# Mutating a minibinder against TAPETUM DETERMINANT 1

The target is Protein TAPETUM DETERMINANT 1, from Pentapetalae: MELNPVSSEKKSINSTAKKNTFSATHRKLLIIGREGEEKEKLANPNRIWSDNCSILDIVISQGATEPLPNGIPTYTVEIMNACIAGCNISRIHVNCGWFSSARLINPRVFKRLQFDDCLVNDGKPLVYGHTISFQYANTFRYPISVSSIAC

The starting binder has 76 residues: MEIDVEVIPGMPVYTFQYDFEDYELEIVVILDLETGEVTEITAVIWKDDPEAPFKSIEVRVGDKVYRVPVEVVKLN

Predicted starting complex, target first:
Amino acid sequence: MELNPVSSEKKSINSTAKKNTFSATHRKLLIIGREGEEKEKLANPNRIWSDNCSILDIVISQGATEPLPNGIPTYTVEIMNACIAGCNISRIHVNCGWFSSARLINPRVFKRLQFDDCLVNDGKPLVYGHTISFQYANTFRYPISVSSIAC
Amino acid sequence: MEIDVEVIPGMPVYTFQYDFEDYELEIVVILDLETGEVTEITAVIWKDDPEAPFKSIEVRVGDKVYRVPVEVVKLN
């Protein structure tokens, strides 16, 4: 029962008259604040002239930014495609624990699918040299690292 | 509709995301770290057109139920 959206009714999370094929990607919320950060590997400049790409071609950085008016810290995340061969990289997933944010983030930009699995750019290709940027708000800085991609 | 969410004391912010065919519902719960009590619940519907499918939802957190207005935010 990983996915369970259904529309409308009694005390269900279903809300549409459409077929109830959606599921809430809600898992039991456990906040894992343990430092699990792993240094991202450097981009591999040996990649050449191909649709081959590697998780090392995605560069992630984040830095603290001005807190919300209510005092909750914020962090700006930047995710860049640094594939020297000029490849576009899609279906970018990152490890993100129980990512949560008091600042709303457009889910087409970044959202949690399940524990430790967040989707970047709605799975759409990130063009070489381009950067996705968003800001989240929490008292915990999430270690974010690439878990999978598609070339 | 009523949505049950589980929060575990010790963190101040929880985000819950529910995918429906025509929209995505996001619920954000903020707790007071000292008391563990809910201080804010936000409910947002992300969809392409501006019409809200409903004006509010009931969010259950533990033994309490909150009626939360729903805001629609346009996806682009």

The site centres on the target's stretch from Ser100 to Arg112. Binder Thr15 makes backbone hydrogen bonds to both of those residues, while binder Val44 and Trp46 cover the target's Leu104. Two binder carboxylates, Asp19 and Glu24, pair with the target's Lys111.

All structures and outcomes here are computed predictions, and none comes from an assay. Each candidate mutates the parent sequence, the best binder up to that point.

## Candidate 1: histidine in place of Val13, glycine in place of Gln17, threonine in place of Tyr23

On the binder's second strand, Val13 rests against target Ser100, Ser101, Ala102 and Asn138, and Gln17 hydrogen-bonds to the backbone of target Arg112. Tyr23, in a loop, has no consistent partner. The variant shows greatly reduced predicted binding and cannot be placed reliably on the target. Histidine may fit poorly, or glycine may loosen the strand, but the effects cannot be separated.

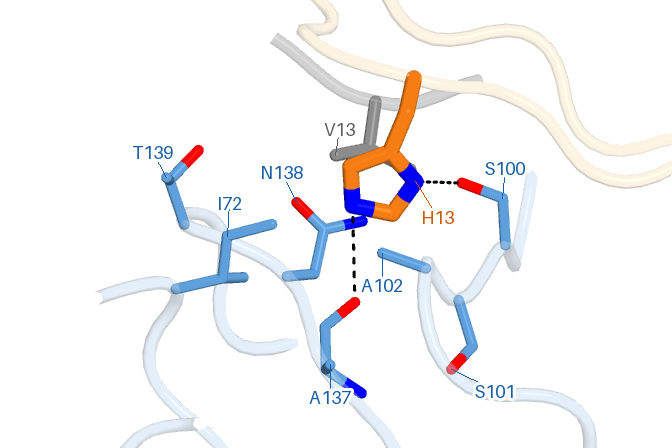
Histidine (orange) in place of Val13 (gray), with target residues in blue, including Ile72, Ser100 to Ala102 and Asn138. Here and below, any dashes link polar atoms that lie close in one sampled model; the text counts only contacts that most of the models share.

## Candidate 2: serine in place of Met11

The binder's loop residue Met11 only grazes target Asn138. Serine here is expected to leave affinity essentially intact. The binder shifts but keeps the same glancing contact, so the long side chain probably contributes little.

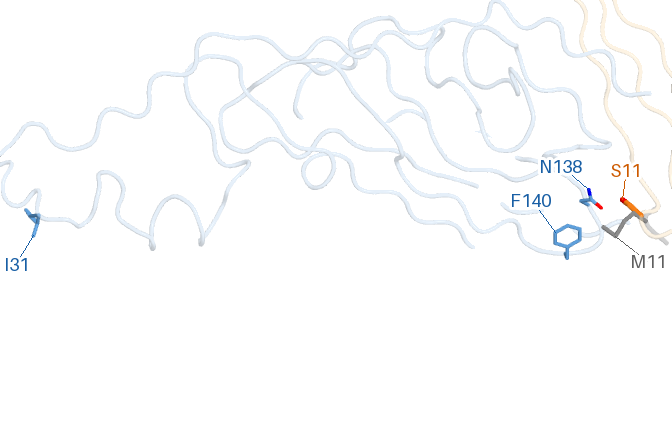
Serine in place of Met11, with target Ile31, Asn138 and Phe140.

## Candidate 3: aspartate in place of Glu6, leucine in place of Val28

Glu6 sits in a binder loop without a regular partner, while Val28, on the third strand, brushes target Ser101, Ala102 and Leu104. The predicted effect of the pair is that binding gets weaker. The binder moves, bringing Asp6 against target Lys10 and Leu28 against target Ala102. These added contacts do not explain the decline, though leucine may suit the strand less well than beta-branched valine.

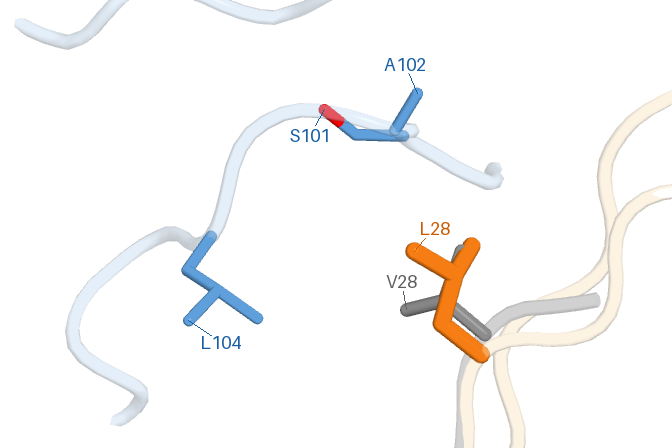
Leucine in place of Val28, with target Ser101, Ala102 and Leu104.

## Candidate 4: tyrosine in place of Gln17

Binder Gln17 hydrogen-bonds to the backbone of target Arg112. Set against the parent sequence, the tyrosine variant is modelled as an equivalent binder. The ring lies against target Lys111 and Arg112, and that packing plausibly offsets the lost bond.

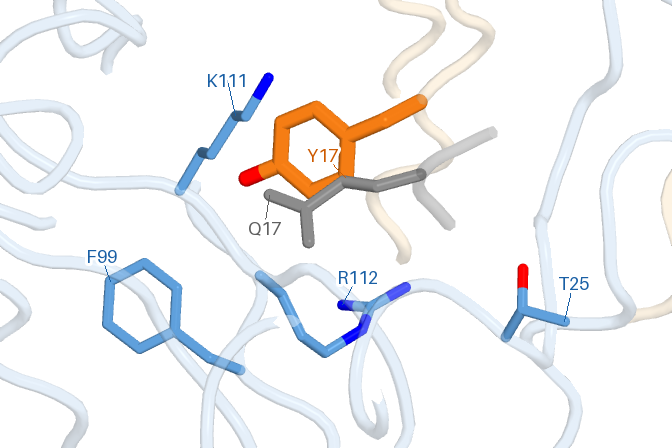
Tyrosine in place of Gln17, with target Thr25, Phe99, Lys111 and Arg112.

## Candidate 5: histidine in place of Phe54

Phe54 lies in a binder loop with no lasting target contact. With histidine, computed affinity stays about where it was. The new ring finds no partner either, which probably explains the indifference.

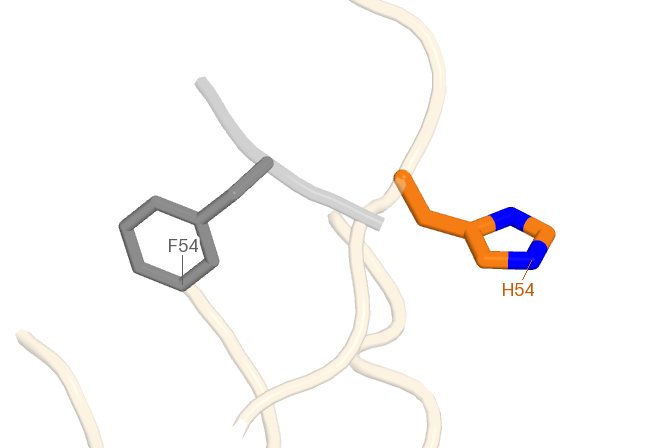
Histidine in place of Phe54, with the old binder overlaid on the new pose and no target residue near enough to draw.

## Candidate 6: phenylalanine in place of Ile8, isoleucine in place of Tyr14, tyrosine in place of Val28

The binder's loop residue Ile8 has no settled contact, Tyr14 on the second strand grazes target Ser100, and Val28 brushes target Ser101, Ala102 and Leu104. The variant shows sharply reduced binding in the prediction. Tyr28 meets target Ala102 and hydrogen-bonds to its backbone, but the binder shifts and its Val13 loses target Ser100. The ring may be too bulky at position 28, although the other mutations could contribute.

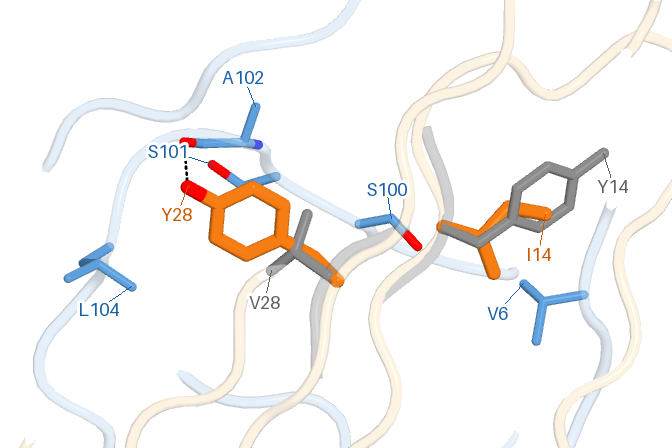
Tyrosine in place of Val28 and isoleucine in place of Tyr14, with the old binder overlaid on the new pose beside target Ser100 to Ala102 and Leu104.

## Candidate 7: isoleucine in place of Val13

Binder Val13 sits among target Ser100, Ser101, Ala102 and Asn138. Isoleucine here is expected to raise affinity, and this becomes the parent sequence. It gives up target Ser100, keeps the others and reaches target Ile72. The extra carbon probably extends hydrophobic packing while preserving the beta branching that suits a strand.

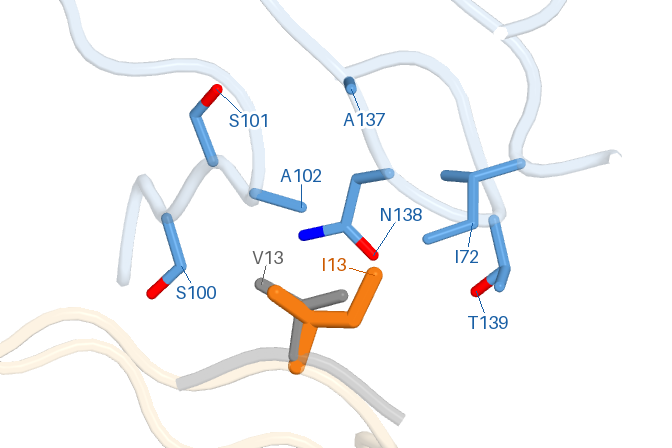
Isoleucine in place of Val13, with target Ile72, Ser100 to Ala102 and Asn138.

## Candidate 8: tyrosine in place of Pro12, asparagine in place of Ile13, leucine in place of Val44

The binder's loop residue Pro12 touches target Thr139, Ile13 reaches target Ile72 and its surroundings, and Val44 on the fourth strand covers target Leu104. The predicted effect is that binding gets much weaker. No dependable arrangement of the complex emerges. A polar amide at position 13 is a reasonable suspect, but it is not tested alone.

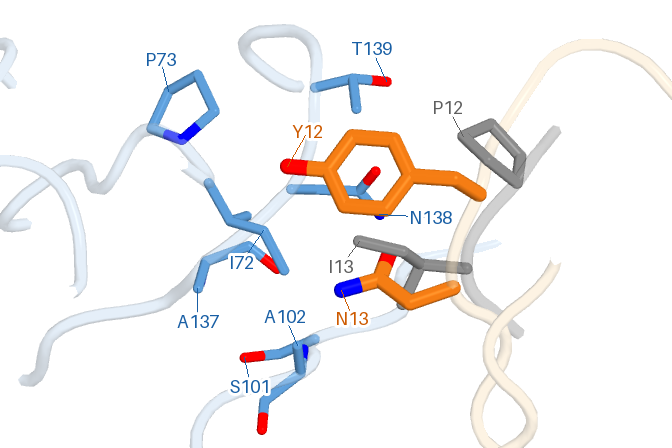
Asparagine in place of Ile13 and tyrosine in place of Pro12, overlaid on the earlier pose beside target Ile72, Pro73, Asn138 and Thr139.

## Candidate 9: isoleucine in place of Glu24

Glu24, on the binder's third strand, leans on target Pro107 and forms a salt bridge with target Lys111. Compared with the parent sequence, this variant is a roughly equivalent binder by prediction. Isoleucine keeps the proline contact and forfeits the bridge, suggesting that this charge pair is dispensable.

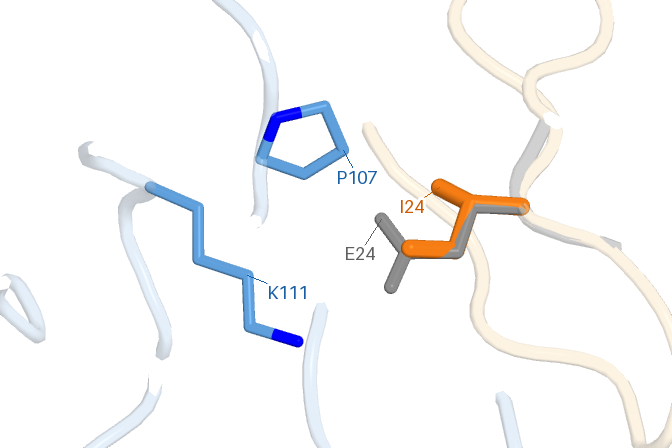
Isoleucine in place of Glu24, with the old binder overlaid on the new pose beside target Pro107 and Lys111.

## Candidate 10: asparagine in place of Tyr14, isoleucine in place of Val28

Both binder residues make only light contact, Tyr14 with target Ser100 and Val28 with target Ser101, Ala102 and Leu104. With the two mutations, predicted affinity rises, and both are carried forward. Their own contacts stay light, but binder Ile13 now meets target Ser100, and binder Thr15 trades a hydrogen bond to the target's Ser101 backbone for one to Ser100. The gain may come from better seating of the sheet.

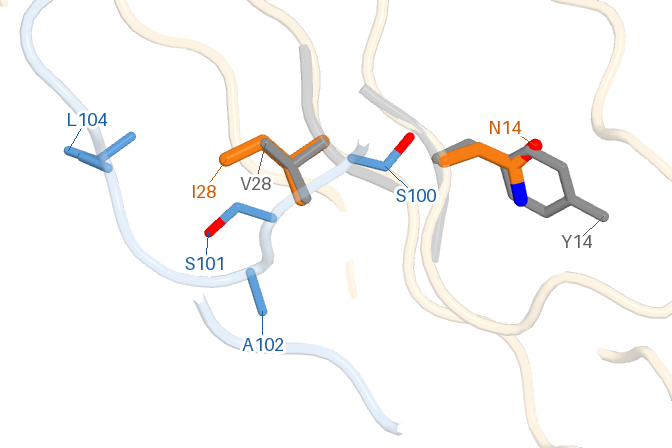
Isoleucine in place of Val28 and asparagine in place of Tyr14, with the old binder overlaid on the new pose beside target Ser100 to Ala102 and Leu104.

## Candidate 11: phenylalanine in place of Asn14, aspartate in place of Leu75

Binder Asn14 skims target Ser100, and Leu75, in the binder's tail, rests on target Pro107 and Arg108. The variant shows far poorer modelled binding. Asp75 forms a salt bridge with target Arg108, but the leucine's packing disappears, and binder Ile8 and Met11 lose the contacts they have acquired with target Trp98. The charge pair may not repay the lost nonpolar contact, though Phe14 could also be responsible.

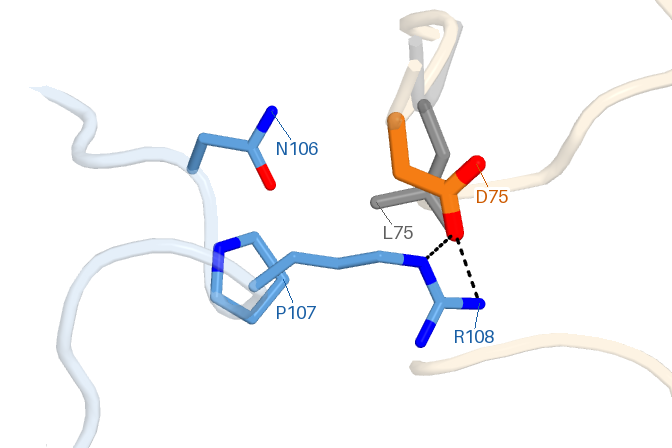
Aspartate in place of Leu75, with target Asn106, Pro107 and Arg108.

## Candidate 12: isoleucine in place of Met1, valine in place of Ile28

The binder's Met1 has no stable partner, and its Ile28 lightly meets target Ser101, Ala102 and Leu104. These mutations are expected to lower affinity. Ile1 grazes the target's own Met1, Val28 keeps the light contacts, and binder Thr15 switches back to target Ser101. Together with candidate 10, this suggests that isoleucine is preferable at position 28, although neither candidate isolates it.

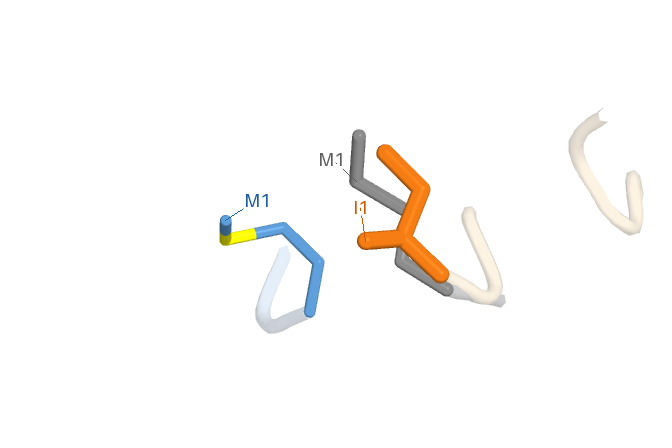
Isoleucine in place of binder Met1, with the old binder overlaid on the new pose beside target Met1.

## Candidate 13: histidine in place of Ile13, leucine in place of Glu21, isoleucine in place of Glu24

Binder Ile13 contacts target Ile72, Ser100 to Ala102 and Asn138. The binder's loop residue Glu21 has no regular contact, and its Glu24 engages target Pro107 and Lys111. The computed effect is that binding gets far weaker, with no trustworthy placement of the binder. Since Ile24 alone is tolerated in candidate 9 and His13 also appears in candidate 1, histidine is the likeliest cause.

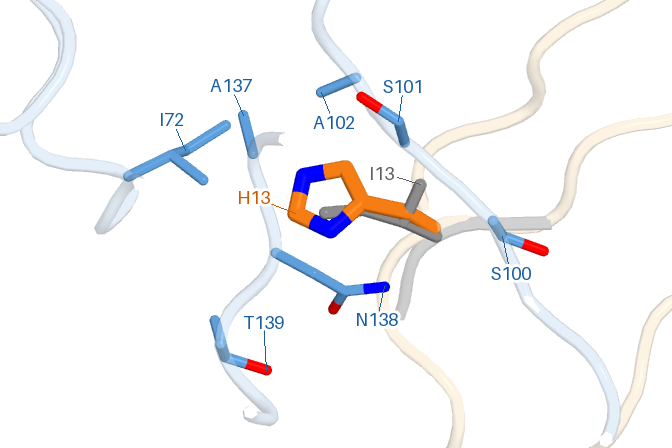
Histidine in place of Ile13, overlaid on the earlier pose beside target Ile72, Ser100 to Ala102 and Asn138.

## Candidate 14: lysine in place of Glu6, threonine in place of Glu26, glutamate in place of Asp48

In the binder, Glu6 lacks a target partner, Glu26 on the third strand grazes target Leu104, and the loop residue Asp48 forms a salt bridge with target Arg108. Set against the parent sequence, the variant is predicted to be a stronger binder, and it takes over as parent. Lys6 stays free, Thr26 settles against the target leucine, and Glu48 keeps the bridge while also lying along the arginine. Binder Gln17 gains target Pro107 and Lys111. Removing a charge beside leucine and lengthening the acidic side chain could both help, but their shares are unknown.

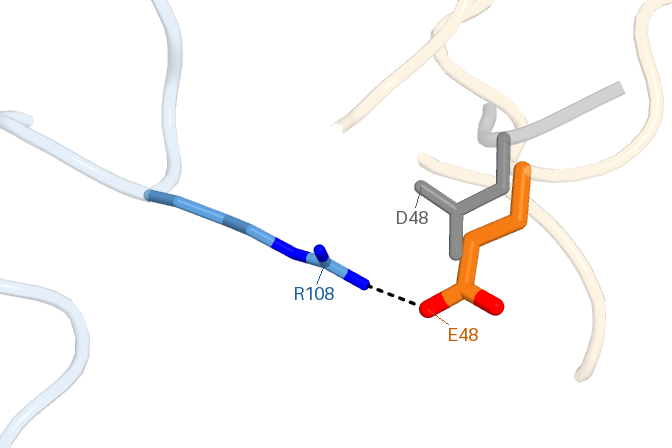
Glutamate in place of Asp48, with the old binder overlaid on the new pose beside target Arg108.

## Candidate 15: threonine in place of Met11, serine in place of Thr15

Binder Met11 now rests on target Trp98, while Thr15 hydrogen-bonds to target Ser100, Ser101 and Arg112. With both mutations, modelled affinity stays about level. Thr11 loses the tryptophan and binder Gln17 loses target Pro107, but Ser15 preserves the hydrogen bonds. The backbone and hydroxyl at position 15 seem to matter more than the methyl group.

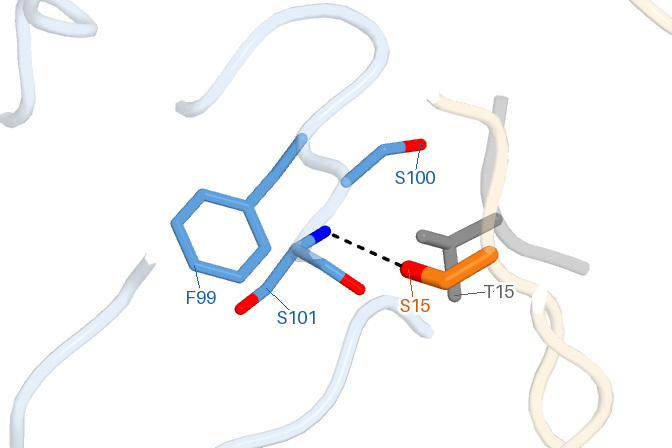
Serine in place of Thr15, with target Phe99, Ser100 and Ser101.

## Candidate 16: histidine in place of Met11, aspartate in place of Glu40

Binder Met11 touches target Trp98, and Glu40, on the fourth strand, has no persistent contact. The variant shows essentially unchanged predicted binding. His11 maintains the tryptophan contact, while Asp40 lies near target Glu9. Any repulsion between those acids appears small or compensated.

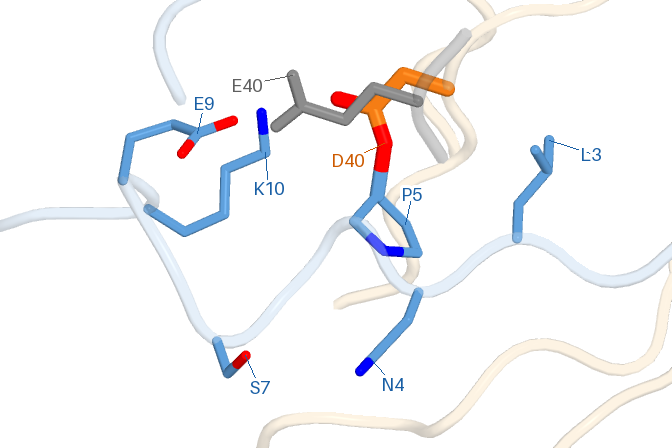
Aspartate in place of Glu40, with target residues including Leu3, Asn4, Glu9 and Lys10.

## The resulting binder

The best design is candidate 14: MEIDVKVIPGMPINTFQYDFEDYELTIIVILDLETGEVTEITAVIWKEDPEAPFKSIEVRVGDKVYRVPVEVVKLN

It carries Lys6, Ile13, Asn14, Thr26, Ile28 and Glu48. Its predicted binding is far better than that of the starting binder, and its interface is modelled with confidence.

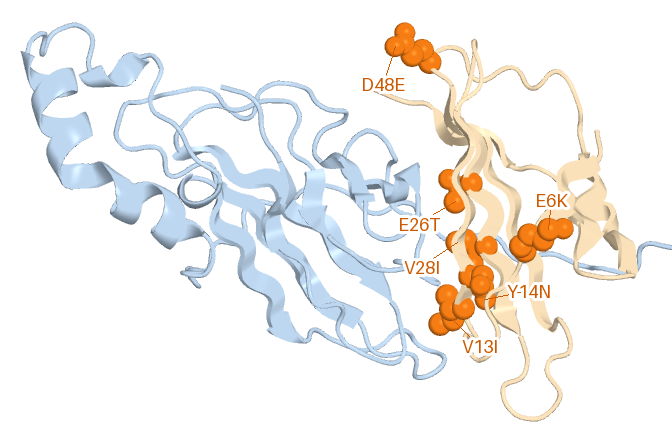
The final complex, with the target pale blue, the binder pale orange and side chains that differ from the start as orange spheres.

## What this target wants

The predictions favor a binder sheet that presents compact, beta-branched side chains. The clearest case is isoleucine at position 13, reaching target Ile72, which is the only gain traced to a single mutation. Position 15 can be threonine or serine, bonding to target Ser100, Ser101 and Arg112. Binder Thr26, Ile28, Val44 and Trp46 surround target Leu104, although the first two arrive in combinations and the tryptophan is never varied.

Along the target's basic edge, the favored design sets Glu48 and Leu75 against target Arg108, and Asp19 and Glu24 against target Lys111. Binder positions 11, 17, 24 and 54 each tolerate a single substitution.

The predictions disfavor designs with histidine or asparagine at 13, leucine or tyrosine at 28, glycine at 17 or aspartate at 75, all seen only alongside other mutations. A new hydrogen bond or salt bridge does not guarantee better predicted binding, especially when existing packing is lost with it.